User: The target is a DUF3168 domain-containing protein from Sphingomonadaceae: MTDALITLQAAFVAALEAHPVLAAELSGVYDGPPPRAVFPYVAIGDALVSDWSTKTATGREIRLPLILWDEGENAEQMADLMAHLEDAIAALPRQMPGWHLANITFLRSMVVRDAAGPWAGLVEHRLRLLAT

The starting binder is a nanobody: QLQLVESGGGLVQPGGSLRLSCEASGFTSIFSDYAWYRQAPGKQRELVAFIYDDGTTDYADSVKGRFTISRDNAKNTVYLQMNSLRPEDTAIYYCAKYALIRPGSLRNYWGKGTPVTVSS

Predicted structure:
Amino acid sequence: MTDALITLQAAFVAALEAHPVLAAELSGVYDGPPPRAVFPYVAIGDALVSDWSTKTATGREIRLPLILWDEGENAEQMADLMAHLEDAIAALPRQMPGWHLANITFLRSMVVRDAAGPWAGLVEHRLRLLAT
Amino acid sequence: QLQLVESGGGLVQPGGSLRLSCEASGFTSIFSDYAWYRQAPGKQRELVAFIYDDGTTDYADSVKGRFTISRDNAKNTVYLQMNSLRPEDTAIYYCAKYALIRPGSLRNYWGKGTPVTVSS
Repeated sequence: MTDALITLQAAFVAALEAHPVLAAELSGVYDGPPPRAVFPYVAIGDALVSDWSTKTATGREIRLPLILWDEGENAEQMADLMAHLEDAIAALPRQMPGWHLANITFLRSMVVRDAAGPWAGLVEHRLRLLAT
Repeated sequence: QLQLVESGGGLVQPGGSLRLSCEASGFTSIFSDYAWYRQAPGKQRELVAFIYDDGTTDYADSVKGRFTISRDNAKNTVYLQMNSLRPEDTAIYYCAKYALIRPGSLRNYWGKGTPVTVSS
């Protein structure tokens, strides 16, 4: 059985890469720490994973952030890209290899700004999966 | 060095109360969330309570109405007030901090845990 988080991360990457606006505008989508500053790009951040099992099925609850990294020169474009991230994740398929995606809950979307560095656009969801 | 230190665990009778504390040190994050997780022997770690940077909270169904998470940002501390404790609350309780740190990514940081035993 492939791990729920690994399966979900692959689904996130596939959904973002299949989204026509995101595919055209992002330099890349990365699983883990950002490699280089070719803005804009999306990194999948550290997840928080907890048990969501029933008596008969293994279940996982996953809080998974997407971080859009940008130099902040175009706040409107950044907001548009973050909205597209929300749309792509909301449209995830419910059947995944070895797992059924029981629900997706949008948690938050926010821009974190620092004068010294690039802007981070956080888009975060809670996903609940049951092993199939 | 980044550190989370839990305290306040111990042995308590069913129906009793405990207050856990978790002090965060060495963080330079621009925002952060805190959570309490627990792990009983032979079980997977589970979420107990979550508190967002803006103070909004969320609880596992099994603890709703009995547990309260709170934070004191001036002291870099998160608390878990546990009331009406039951034997099934027995676990090691872990503090987690979910923080965006420059230059980097959104990361999870974990304490070493504090044991809680609810037994007559």

Where does it sit?

Model: Every structure and outcome here reflects a computed picture of the interface rather than a measurement. With each chain numbered sequentially, the nanobody covers target strands bearing hydrophobic Leu48, Pro65, Ile67 and Trp69 and basic Arg63, Arg108 and Arg126. Its CDR3 backbone hydrogen-bonds to Asp46 in a target loop.

User: What does S105L do in CDR3?

Model: Predicted binding is reduced. The binder's Ser105 has no stable contact, yet with leucine the nanobody cannot be placed reliably. The contacts don't explain this, though the loop may lack room for bulk.

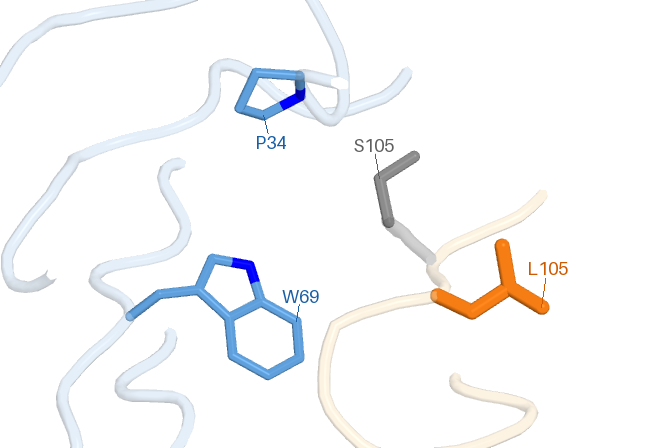
S105L is shown with the old side chain in gray, the new in orange, and target Pro34 and Trp69 in blue. Here and below, any dashes link polar atoms that lie close in one sampled model; the text goes by what most predictions agree on, which may be fewer bonds.

User: And R107K?

Model: This mutant ranks higher and becomes the current lead. Lysine, like arginine, only grazes target Asp46. Elsewhere, binder Phe31 gains packing on target Met110 while some other contacts lapse, so the cause is unclear.

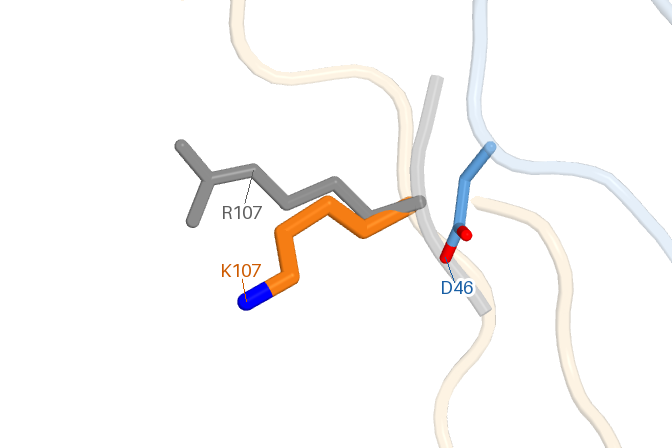
R107K is shown beside target Asp46.

User: What about Y52A+P103D+N108H?

Model: Predicted binding is far weaker, with no dependable pose. Alanine removes the CDR2 tyrosine that hydrogen-bonds to target Arg63 and lies against Arg108. The binder also gives up Pro103, which rests on target Pro118, and Asn108, which contacts target Asp46, Ala47 and Leu48. Any of these could matter.

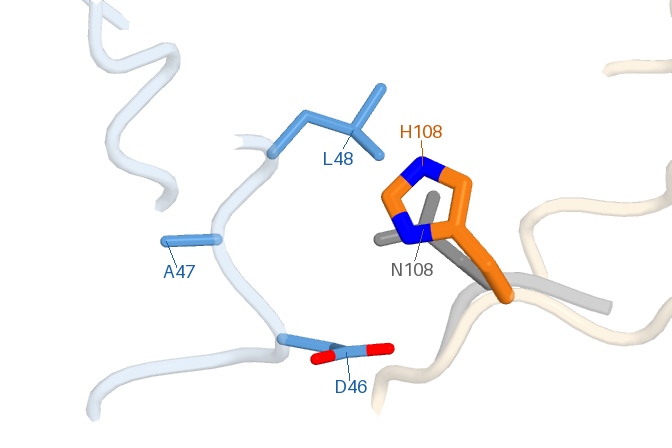
N108H is shown with target Asp46, Ala47 and Leu48.

User: How does D58E+I101F+N108S fare?

Model: The modelled interaction gets stronger, and all three replacements carry forward. In the binder, Glu58 keeps the salt bridges to target Arg63 and Arg126, and Phe101 brushes target Trp69. Ser108 keeps the backbone bond to target Asp46 and trades the Ala47 and Leu48 contacts for a side-chain hydrogen bond to that aspartate. No replacement can be credited alone.

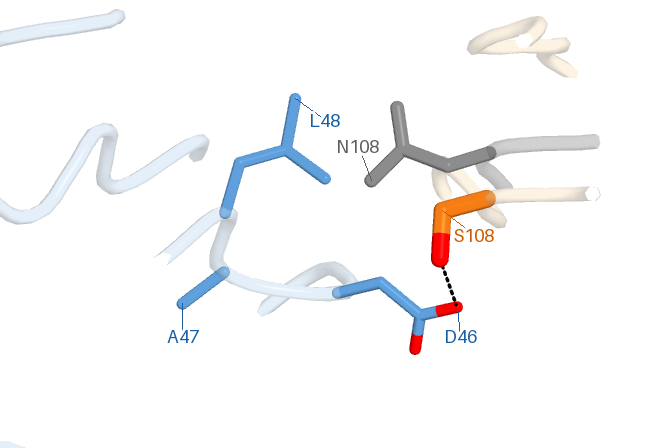
N108S is shown with target Asp46, Ala47 and Leu48.

User: What happens with G104I+S108N?

Model: It ranks lower than the current lead. Asparagine recovers its earlier contacts but gives up serine's side-chain bond. Isoleucine loses the backbone hydrogen bond from binder Gly104 to target Trp69, only skimming that residue and Pro33. Glycine may allow a turn that a branched residue resists.

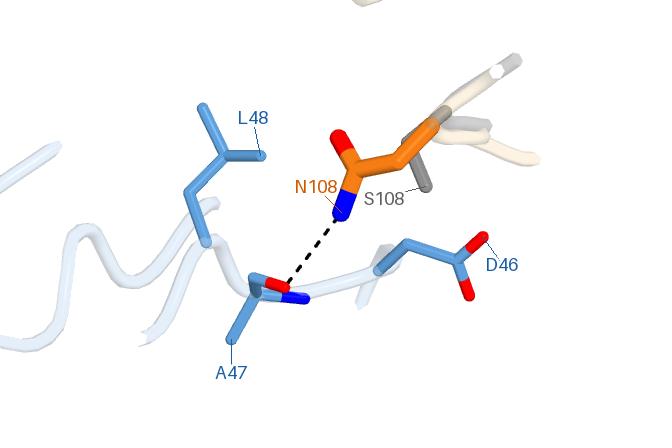
S108N is shown with target Asp46, Ala47 and Leu48.

User: And I30V+Y52D+K107R?

Model: Predicted binding is sharply reduced. That is despite new salt bridges from binder Asp52 to target Arg108 and from binder Arg107 to target Asp46, while valine still meets target Val112. Losing tyrosine's ring and its hydrogen bond to target Arg63 may outweigh the charge pairs, though this mutant also undoes the favorable R107K.

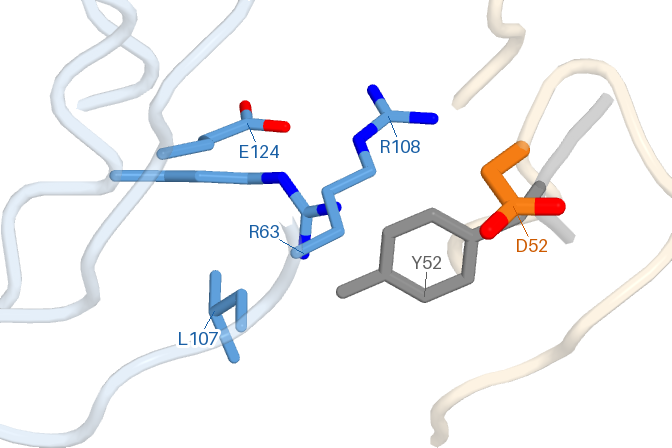
Y52D is shown with target Arg63, Leu107, Arg108 and Glu124.

User: What does D33I+E58D+S105N give?

Model: It is computed to be strongly unfavorable, and no clear binding mode emerges. Isoleucine cannot keep the salt bridge from binder Asp33 to target Arg108. Asparagine may crowd the spot where binder Ser105 now hydrogen-bonds to the backbone of target Gly45. Aspartate at 58 already pairs with target arginines in the starting design, so it seems a lesser suspect.

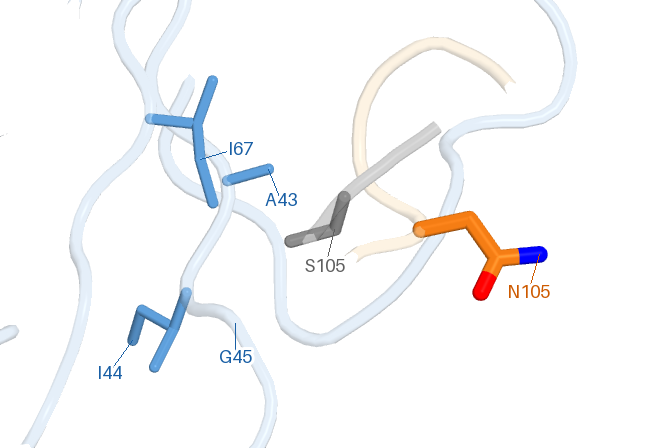
S105N is shown with target Ala43, Ile44, Gly45 and Ile67.

User: What about Y98F?

Model: Predicted binding is essentially unchanged, so the current lead keeps Tyr98. Phenylalanine stays against target Leu48 but loses the hydrogen bond to the Asp46 backbone and the packing on Asp46 and Pro65. The hydroxyl appears dispensable.

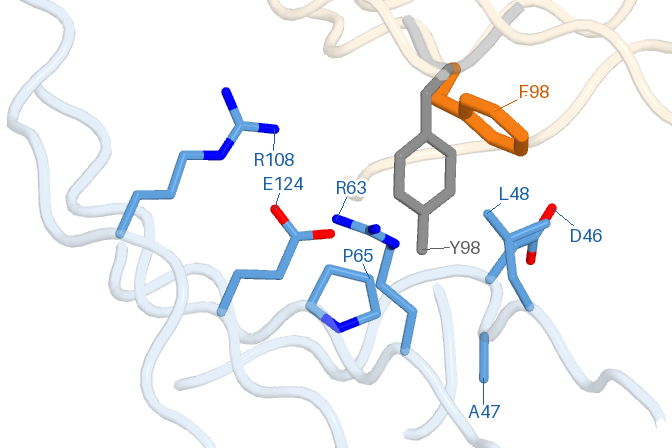
Y98F is shown with target residues including Asp46, Leu48 and Pro65.

User: And Y98P?

Model: This mutant ranks far lower, and its placement is uncertain. Proline removes the ring that both tyrosine and phenylalanine lay on target Leu48, and it constrains the backbone. Either lost packing or a distorted CDR3 could be responsible.

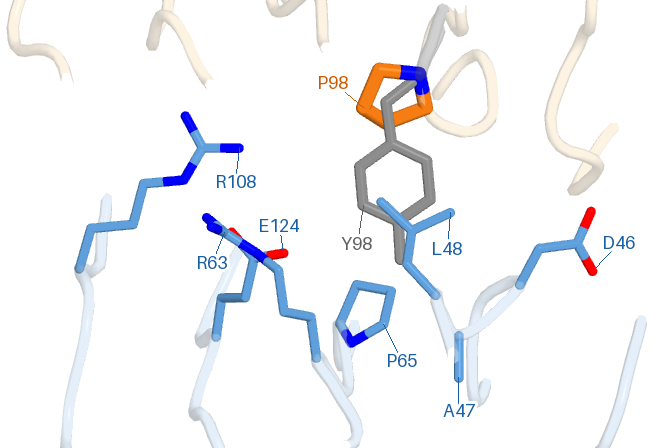
Y98P is shown with target residues including Asp46, Leu48 and Pro65.

User: How does E58M do?

Model: The modelled interaction gets much weaker. Methionine reaches target Leu107 but forfeits the salt bridges to Arg63 and Arg126. Since aspartate and glutamate both make those bridges, negative charge is probably what this CDR2 position needs.

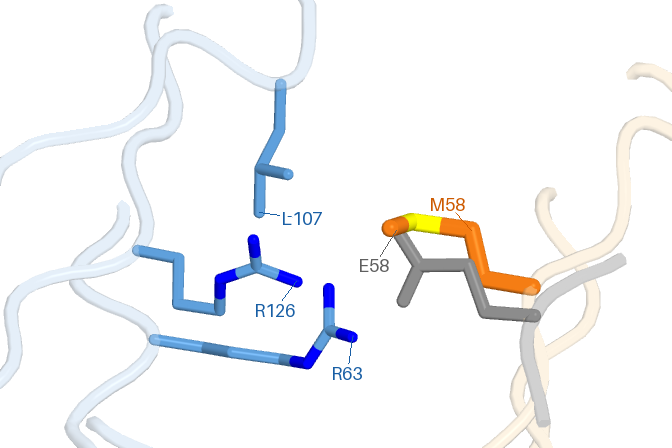
E58M is shown with target Arg63, Leu107 and Arg126.

User: What comes of D33Q+R102M+L106V?

Model: Predicted binding is greatly reduced, leaving no trustworthy pose. Glutamine removes the charge facing target Arg108, and methionine replaces an arginine touching target Trp69, Asp114 and Pro118. Valine shortens the side chain that reaches target Pro65 and Ile67. Their effects cannot be separated.

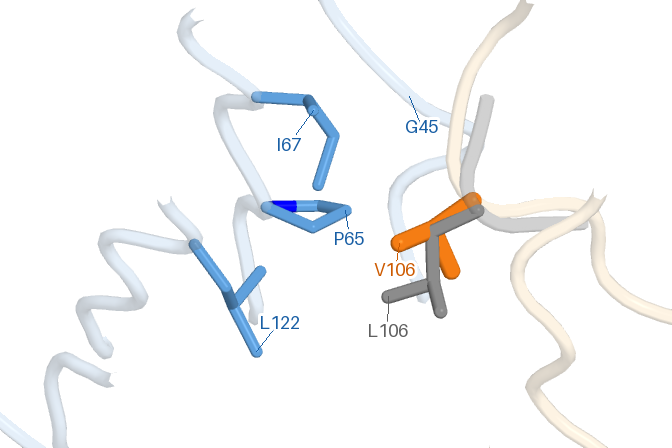
L106V is shown with target Gly45, Pro65, Ile67 and Leu122.

User: And D33N+L106F?

Model: It too ranks far lower, without a settled pose. Asparagine keeps roughly the shape of binder Asp33 but not its charge, and phenylalanine may be too large for leucine's place on target Pro65 and Ile67. Every mutant lacking Asp33 fares badly, suggesting that its salt bridge outweighs repulsion from nearby target Glu124, but none changes it alone.

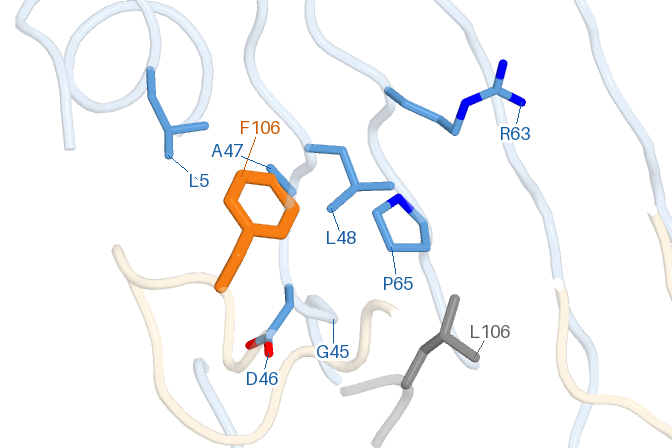
L106F is laid onto the earlier design's pose, with target residues including Gly45, Asp46 and Pro65.

User: What does R102P+S105G do?

Model: Predicted binding is improved, making this the current lead. Proline keeps arginine's packing on target Trp69 but not its other contacts. Glycine loses serine's hydrogen bond and sits lightly against target Ala43, Ile44, Gly45 and Ile67. Between them, binder Pro103 gains packing on target Pro33 and Pro34 and a backbone hydrogen bond to Tyr41. Together the replacements may reshape the loop for a closer fit.

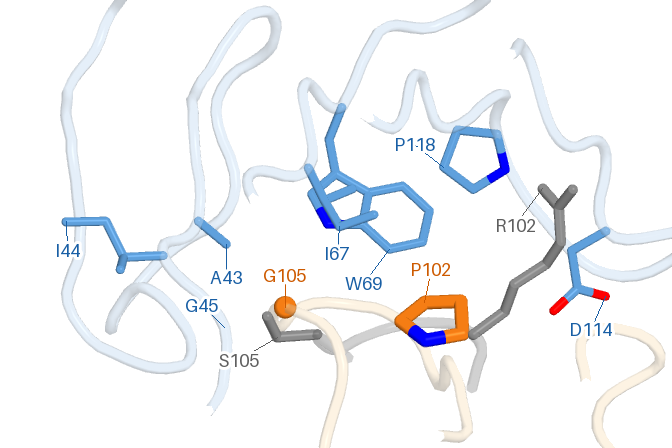
S105G and R102P are shown with target residues including Gly45, Ile67, Trp69 and Asp114.

User: What about S108A?

Model: This replacement is computed to be favorable and is kept. Alanine loses the hydroxyl's hydrogen bond to target Asp46 while retaining the backbone bond and packing. No new contact explains the gain; perhaps the hydroxyl does not repay the cost of shedding its water.

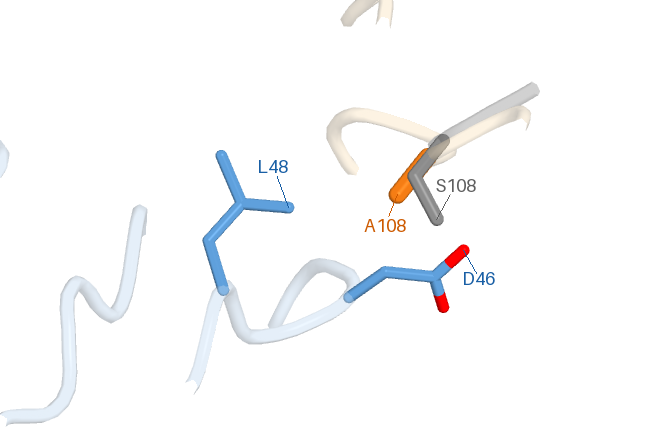
S108A is shown with target Asp46 and Leu48.

User: And P103G?

Model: It ranks about level, so proline stays. Glycine keeps the backbone bond to target Tyr41 but loses the one to Trp69 and the packing on Pro33 and Pro34. Those contacts may add little, or be offset as binder Leu100 meets target Val112.

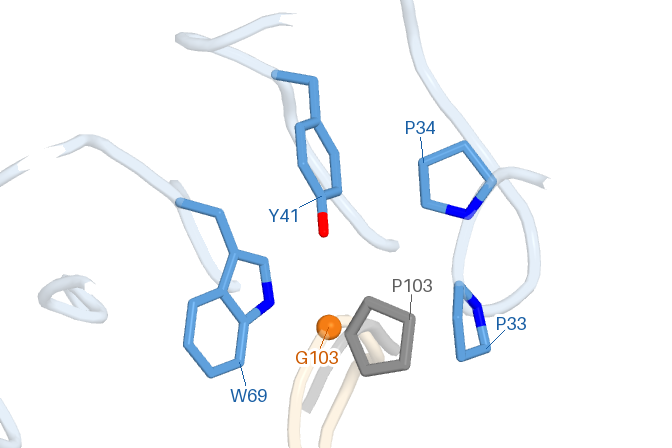
P103G is shown with target Pro33, Pro34, Tyr41 and Trp69.

User: How does D53Q+E58W+K107R fare?

Model: Predicted binding is weaker. Glutamine loses a faint contact with target Arg108, while arginine keeps the salt bridge lysine now makes to target Asp46 and adds a bond to the Ile44 backbone. Tryptophan abandons target Arg63 and Arg126 and merely grazes Ser50 and Glu61, the likeliest cost given E58M. Framework contacts with target Asp51 also disappear.

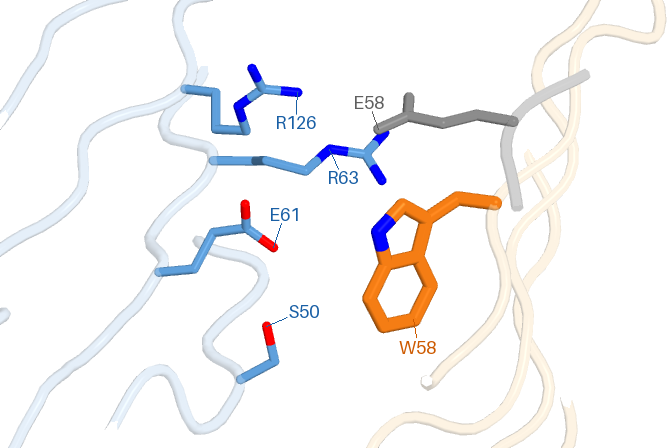
E58W is shown with target Ser50, Glu61, Arg63 and Arg126.

User: Which design is best overall?

Model: The one carrying D58E+I101F+R102P+S105G+R107K+N108A ranks far higher than the start, and its interface is predicted with confidence: QLQLVESGGGLVQPGGSLRLSCEASGFTSIFSDYAWYRQAPGKQRELVAFIYDDGTTEYADSVKGRFTISRDNAKNTVYLQMNSLRPEDTAIYYCAKYALFPPGGLKAYWGKGTPVTVSS

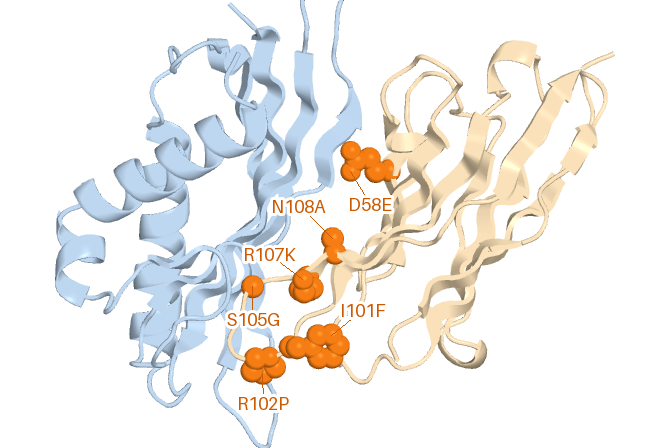
The final complex is shown with the target in pale blue, the binder in pale orange, and side chains that differ from the start as orange spheres.

User: What does this target want from a binder?

Model: The predictions favor an acid at binder position 58, facing target Arg63 and Arg126. They also support keeping binder Asp33 and Tyr52 against target Arg108, though only through combined replacements.

In CDR3, they favor an aromatic ring at 98 over target Leu48, lysine at 107, and a small residue at 108, preferably alanine, with its backbone bonded to target Asp46. Combined replacements also point to proline at 102, glycines at 104 and 105, and leucine at 106 against target Pro65 and Ile67.

They argue against neutralizing the acids at 33 and 58, adding bulk at 104 or 105, or placing proline at 98. An extra hydrogen bond or salt bridge does not by itself ensure stronger predicted binding.